The starting design was an 84-residue helical minibinder directed against a hydrogenase maturation protease from the DPANN group. The target sequence shown may be only one domain of that protein.

Target: MRILVFGNPLVPRDSIALQALPFLQERFPDIEFVEFDAVESLEKEGPEPIILDCVQGIPHCEIITDLARLERASRQVSMHDFDLRETLFLLHKMGLIKKTQIIAIPVQYGLEPAVQEVTELIQELLEQEKN

Starting binder: PSPEEREEDFIAREEEKVRVLVAFAADMLDAKRAGDARAAAPFRRKLKERIAELYRFLGENQEFRRDTPYAERLLRRWERLLLG

The predicted pose of the binder on its target:
């Protein structure tokens, strides 16, 4: 399993996924966690990427598969806040991505509850792979 | 207008330009999927114009940007992905 980890290290409320990464790697040594952003070749990661990112408008960590639920996590004034939603939308339109699963962490969430809840969601995804 | 209001106006204008750019890209991709290269050509031309406009807009508003080289790389990535 390969999980693409998104975040803006310049914005603390948008960096919880990056902060969680060392703890998740320790818990899942067989999962490849890769730091990623919108300038990299996301389409080369396969047609069904699994993404870890901060998302606005959710009360707890959850898996999102509907891109319409993605909102801007930040009011940062820069193109790297230019959002993952738009990139994923265009890649789906092009047929380069067929299914996207986003392990979503609420914006401004706590690190410890994020690590715990994301661990549970990853365990659910691993269980689904057995089928 | 206050500095906060000027930044909010910049963000709103940037978002609108991005929405327009993505709409033309989506229209171009829809035409290509239908096999209609003649219908795709006007949208491809408009998309090129909107990318150039966004480059100029970002360059003219550098005071609101923390990472202009990143933004330019992202736009080049989109340009290559959609047009190249």
């Amino acid at each position: 399993m390969r999980i693409l980890v998104f975040g803006n290290p310049l914005v603390p409320r948008d960096s919880i996924a990056l902060q969680a990464l060392p703890f998740l790697q320790e818990r899942f040594p067989d999962i490849e966690f890769v730091e990623f952003d919108a300038v990299e070749s996301l389409e080369k990661e396969g047609p069904e990427p699994i993404i870890l990112d901060c998302v606005q408008g959710i009360p707890h960590c959850e898996i999102i598969t509907d891109l319409a639920r993605l909102e801007r996590a930040s009011r940062q004034v820069s193109m790297h806040d230019f959002d993952l939603r738009e990139t994923l939308f265009l890649l789906h339109k092009m047929g380069l991505i067929k299914k996207t699963q986003i392990i979503a962490i609420p914006v401004q969430y706590g690190l410890e509850p994020a690590v715990q809840e994301v661990t549970e969601l990853i365990q659910e995804l691993l269980e689904q792979e057995k089928n | 207008p206050s500095p906060e209001e000027r930044e909010e106006d910049f963000i709103a204008r940037e978002e609108e330009k991005v929405r327009v750019l993505v709409a033309f890209a989506a229209d171009m991709l829809d035409a290509k999927r239908a096999g209609d290269a003649r219908a795709a050509a006007p949208f491809r031309r408009k998309l090129k114009e909107r990318i150039a406009e966004l480059y100029r807009f970002l360059g003219e508003n550098q005071e609101f940007r923390r990472d202009t080289p990143y933004a330019e790389r992202l736009l080049r990535r989109w340009e290559r992905l959609l047009l190249g």

The structures are computer models, and every effect on binding described here was calculated rather than measured.

The binder rested on the target through helices 1 and 3. Helix 1 ran from target R72 and V77 along F82, E86, F89 and L90 to K93 and M94. Helix 3 covered the target loop from D37 to E43 and also reached T87, L90 and M94. Each variant was built on the template, meaning the best design up to that point. Changed positions always belong to the binder.

## Variant 1: position 59

The change was G to E at position 59, in helix 2, where glycine had no consistent contact with the target. The calculation disfavored it, and the template was kept. The variant could not be placed reliably on the target. Contacts do not explain this, though glycine permits backbone shapes that the binder's fold may have needed.

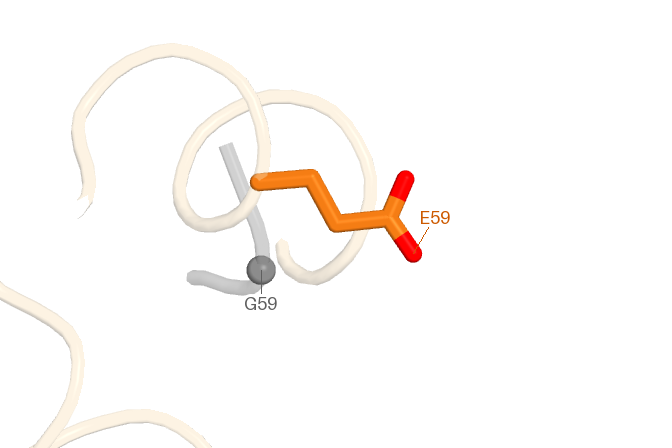
G to E at position 59, overlaid on the template's pose, with the old side chain gray, the new one orange and no target residue (blue in these close-ups) near enough to draw. Dashes in these pictures mark polar contacts in a single prediction; some don't hold up in repeat predictions, and the text doesn't count them.

## Variant 2: position 70

In helix 3, Y70 lay against target D37, V39, M79 and H80. The change from Y to R at position 70 was favored by the calculation and entered the template. R70 still touched target V39, while forming a salt bridge with D37 and a hydrogen bond to the H80 backbone. A positive charge probably suited this acidic spot better than an aromatic ring did.

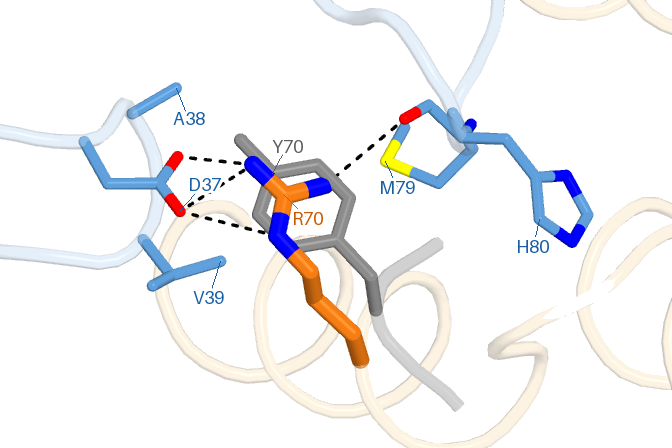
Y to R at position 70, with target D37, A38, V39, M79 and H80.

## Variant 3: positions 18, 77 and 82

This variant combined V to I at position 18, R to D at position 77 and L to F at position 82. V18 had contacted target V77, S78, M79 and F82, R77 had paired with target E43, and L82 had grazed target M94. The calculation strongly disfavored the set, which was dropped. No dependable binding arrangement emerged. Aspartate facing target E43 could have turned attraction into repulsion, but its effect was not isolated.

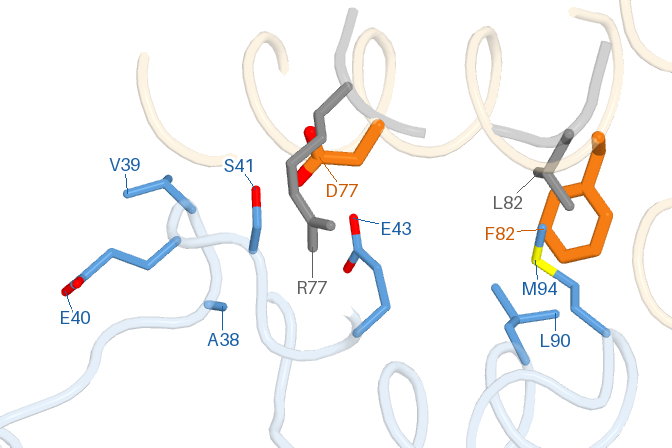
R to D at position 77 and L to F at position 82, overlaid on the template's pose near target E43, L90 and M94.

## Variant 4: positions 14 and 75

The changes were E to P at position 14 and L to P at position 75. E14 had touched target S78 and hydrogen-bonded to H80 and the M79 backbone, while L75 had rested on target M79. The pair was heavily disfavored and discarded. The model gave no trustworthy pose. Proline lacks the backbone NH that a helix needs, so either contact helix may have been distorted.

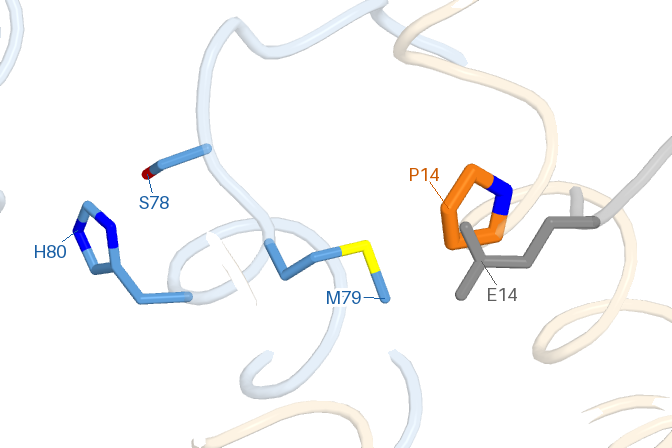
E to P at position 14, with target S78, M79 and H80.

## Variant 5: positions 15 and 30

Helix 1 received E to Y at position 15 and D to Y at position 30. E15 had lain along target Q76, V77 and S78, and D30 had made a salt bridge with target K93. This variant too was strongly disfavored, leaving the template unchanged. Its placement was uncertain. The added bulk or the loss of the charge pair might have been responsible.

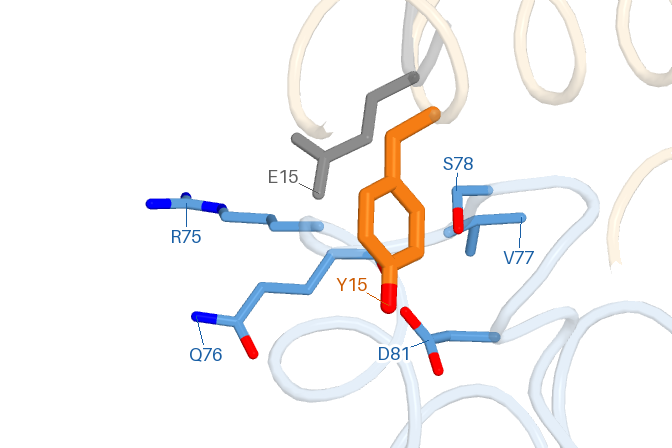
E to Y at position 15, overlaid on the template's pose beside target R75, Q76, V77, S78 and D81.

## Variant 6: positions 14 and 18

Here E to Y at position 14 accompanied V to N at position 18. Both old residues had contacted the target stretch around S78 and M79, with E14 reaching H80 and V18 reaching F82. The calculation favored the pair, and both were carried forward.

Y14 lay against target M79, F82 and D83 and hydrogen-bonded to D83, while N18 touched only F82. Binder F10 and D67 also came against target M79. Tyrosine plausibly suited this mixed patch by offering a ring to the nonpolar residues and a hydroxyl to the acid, although this variant did not separate the two changes.

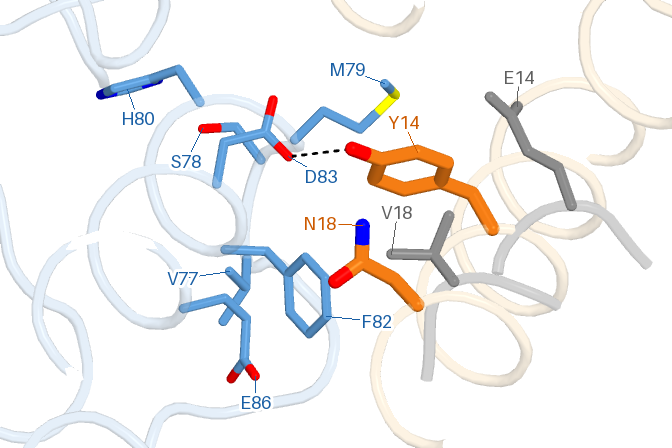
E to Y at position 14 and V to N at position 18, with target M79, H80, F82 and D83.

## Variant 7: position 70

In the new template, R70 touched target V39 and formed salt bridges with both D37 and D83. Going back from R to Y at position 70 was disfavored, so arginine stayed. Tyrosine reached the same residues but could not pair with their charges. Together with variant 2, this suggested that charge mattered here beyond filling the space.

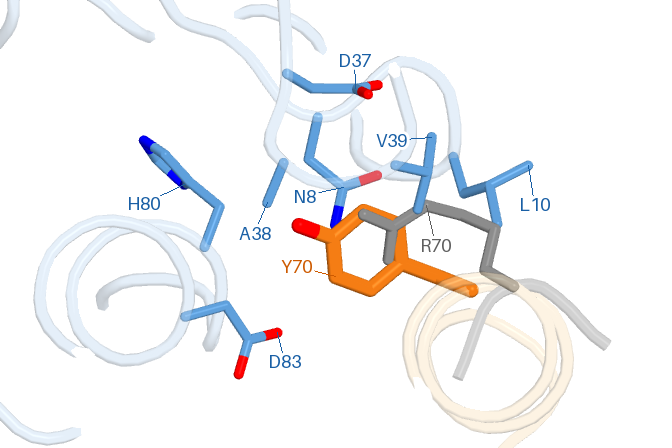
R to Y at position 70, with target D37, V39, H80 and D83.

## Variant 8: position 29

L29, in helix 1, sat against target K93 and M94. Changing L to G at position 29 was sharply disfavored by the calculation, and leucine was retained. Glycine kept no regular contact, and binder V22 lost touch with target L90. Removing the side chain probably uncovered a nonpolar patch and may also have loosened the helix.

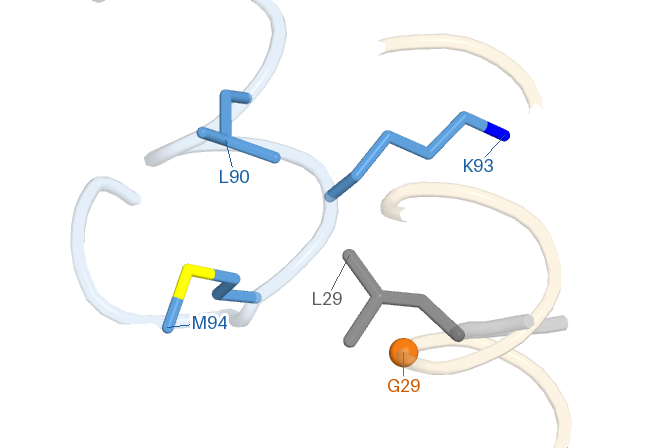
L to G at position 29, with target L90, K93 and M94.

## Variant 9: positions 66 and 81

The changes were R to W at position 66 and L to H at position 81. R66 had touched target L10, and L81 had touched target E43 and M94. The calculation disfavored the combination, and neither was kept. W66 contacted target N8 instead, while H81 retained leucine's partners and added a hydrogen bond to E43. An extra hydrogen bond thus did not guarantee better predicted binding, and the contacts left the cause unclear.

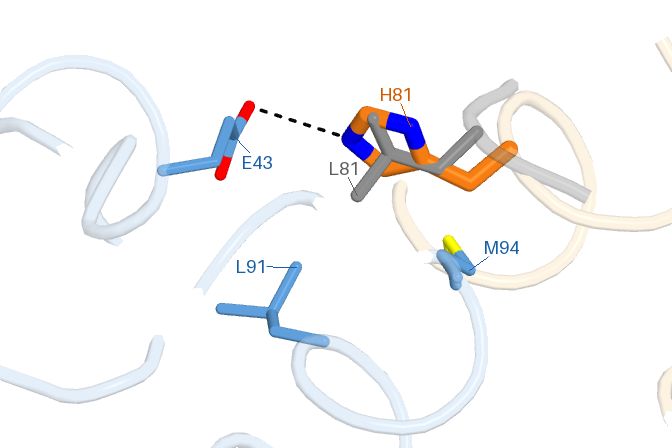
L to H at position 81, with target E43, L91 and M94.

## Variant 10: positions 15, 19 and 77

This variant carried E to I at position 15, R to E at position 19 and R to K at position 77. E15 had touched target F82, and R19 had sat near the similarly charged target R85. R77 had contacted the target loop from V39 to S41 and paired with E43. The set was favored and became the template.

I15 lay against target R72 and F82, and E19 formed a salt bridge with R72 while also touching F82. K77 kept the bridge to target E43 and hydrogen-bonded to the backbone of A38 and E40. Better charge matching and nonpolar cover for F82 were both plausible contributors, but no single change could be credited.

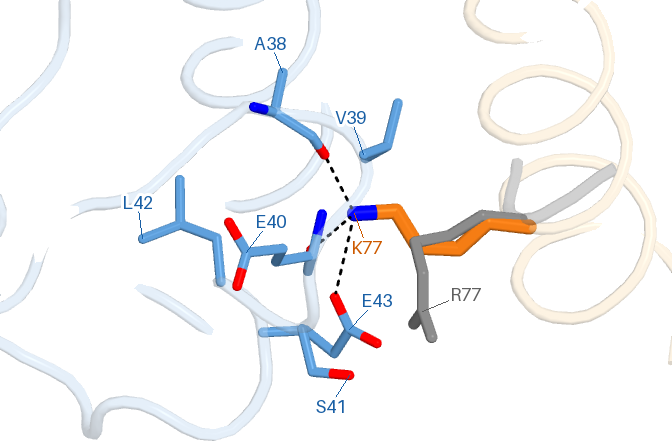
R to K at position 77, with the target loop from A38 to E43.

## Variant 11: position 29

The change was L to V at position 29, where leucine contacted target K93 and M94. The calculation was essentially indifferent, and the template stood. Valine held both contacts, and binder A25 came against target L90. Set beside the glycine result, this suggested that the position needed a nonpolar side chain but tolerated a shorter one.

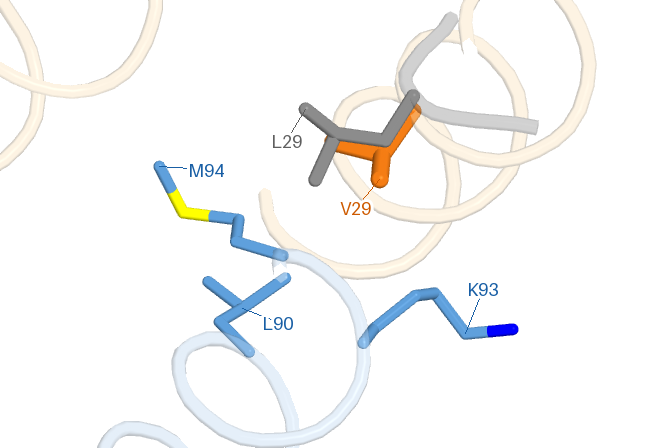
L to V at position 29, with target L90, K93 and M94.

## Variant 12: position 14

Y14 covered target M79, F82 and D83, with a hydrogen bond to D83. The change from Y to R at position 14 was strongly disfavored, so tyrosine remained. Arginine touched target M79 and formed a salt bridge with D83, but lost F82. Binder F10 and R66 also lost their contacts. The ring's fit against F82 was probably worth more than the new charge pair.

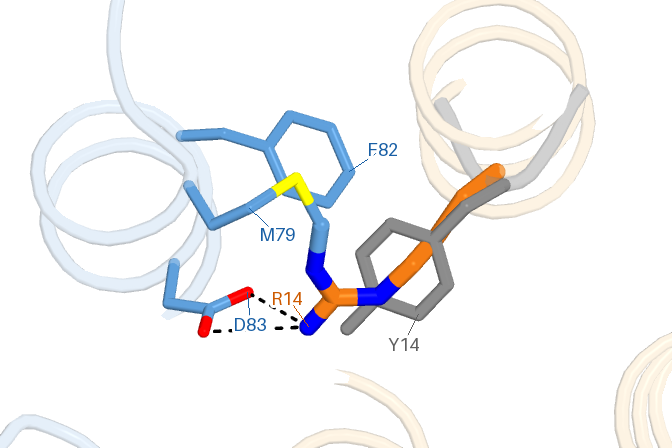
Y to R at position 14, with target M79, F82 and D83.

## Variant 13: positions 10, 26 and 71

The changes were F to Y at position 10, A to M at position 26 and A to F at position 71. F10 had rested on target M79, A26 had rested on target F89, and A71 had only brushed M79. The calculation weighed heavily against the set, and it was dropped.

M26 reached target F89, L90 and K93, and F71 met M79, but Y10 had no lasting contact. Binder V22 lost target F89, and D67 lost M79. The larger side chains may have displaced existing contacts, though the cost could not be assigned to any one of them.

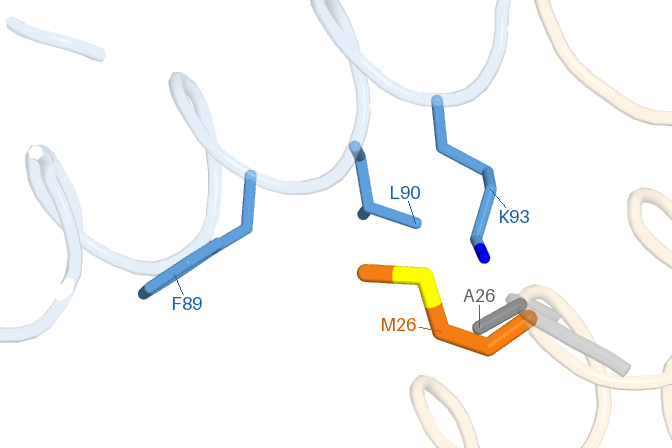
A to M at position 26, with target F89, L90 and K93.

## Variant 14: positions 5, 18 and 26

This variant joined E to D at position 5, N to V at position 18 and A to Y at position 26. E5 had no regular target partner, N18 touched target F82, and A26 touched target F89. The result was neither favored nor disfavored, and the template was kept.

D5 stayed out of contact, V18 still met target F82, and Y26 lay on L90 and K93 instead of F89. Unless the effects cancelled, position 26 could accept bulk, and asparagine at position 18 was not essential, which pointed to Y14 as the likelier source of the gain in variant 6.

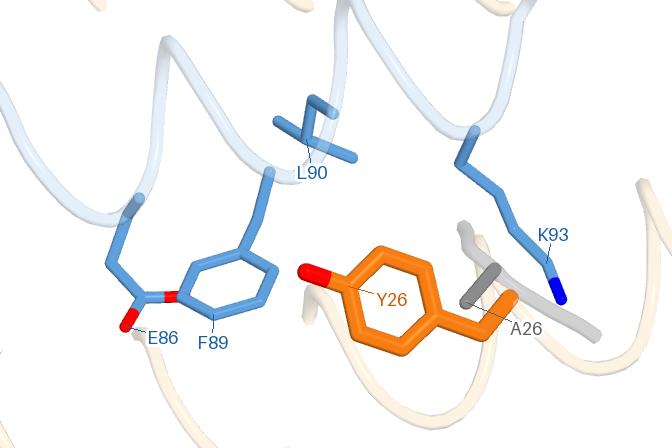
A to Y at position 26, with target E86, F89, L90 and K93.

## Variant 15: positions 66, 70 and 82

Helix 3 received R to L at position 66, R to E at position 70 and L to I at position 82. R66 had touched target L10, R70 had bridged target D37 and D83 while touching V39 and H80, and L82 had contacted target M94. The calculation strongly disfavored the variant, which was set aside.

L66 kept target L10, and I82 only skimmed L90 and M94. E70 lost the salt bridges and placed a negative charge near target D37. Given the earlier variants at position 70, this reversal was the likeliest cause, though it was not tested alone.

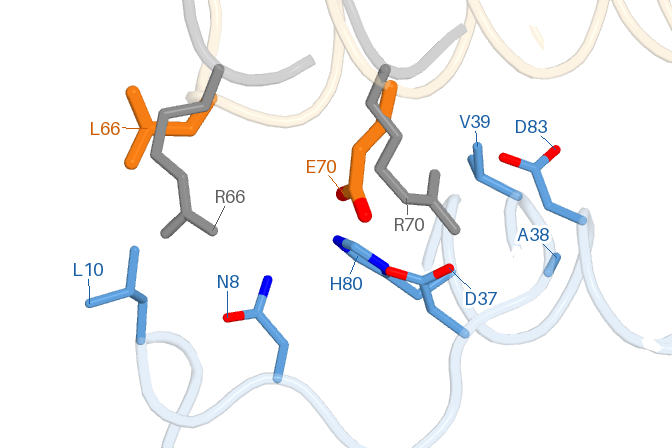
R to E at position 70 and R to L at position 66, with target L10, D37, V39, H80 and D83.

## Variant 16: position 81

In the template, L81 touched target E43. Changing L to M at position 81 made no appreciable difference to the calculation, and leucine stayed. Methionine contacted target E43 and M94, while binder R70 lost contact with H80. The two similarly sized nonpolar side chains appeared interchangeable here.

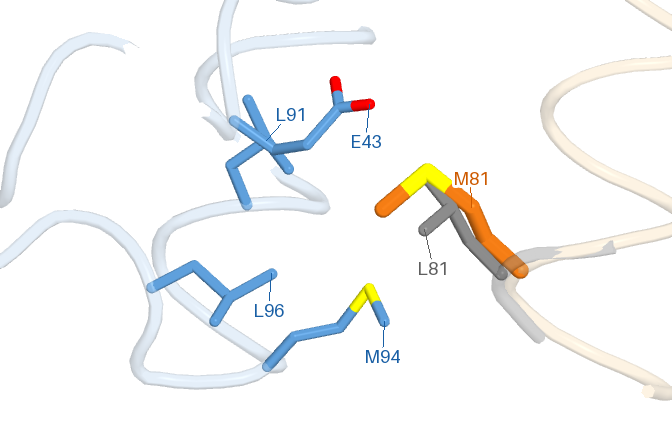
L to M at position 81, with target E43, L91, M94 and L96.

## The final design

The best design overall was variant 10, which differed from the start by Y14, I15, N18, E19, R70 and K77. The calculation favored it by a wide margin over the starting design, and its interface was predicted with confidence.

Final binder: PSPEEREEDFIARYIEKNEVLVAFAADMLDAKRAGDARAAAPFRRKLKERIAELYRFLGENQEFRRDTPRAERLLRKWERLLLG

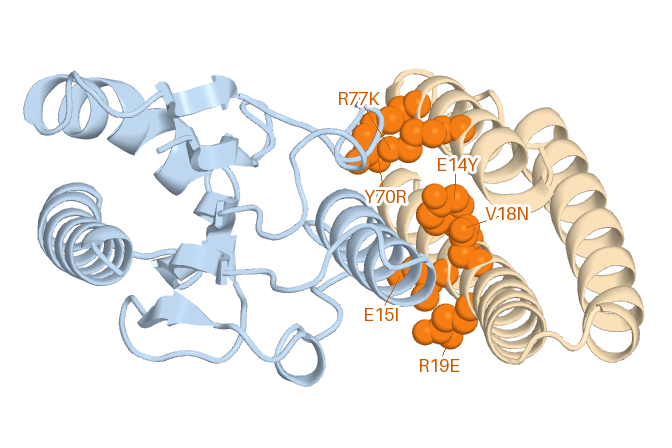
The whole final complex, with the target pale blue, the binder pale orange and the side chains that differ from the start as orange spheres.

## What the target wants

The predictions favored a positive side chain at binder position 70, facing target D37 and D83, and tyrosine at position 14, covering target M79 and F82 while hydrogen-bonding to D83. Position 29 needed a nonpolar side chain against target K93 and M94, with leucine and valine about equal. These preferences were the clearest because each was tested by single changes.

Evidence from combined changes supported a positive residue at position 77 for target E43, an acid at position 19 for target R72, and isoleucine at position 15 beside target F82. Binder V22 and W78, never varied, supplied nonpolar contacts around target L90. Positions 18, 26 and 81 appeared to allow some choice.

The predictions argued against giving up the ring at position 14 for a salt bridge, stripping the side chain from position 29, and replacing G59 with glutamate. Acids at positions 70 or 77 and prolines in the contact helices also looked worth avoiding, although they were only tried alongside other changes.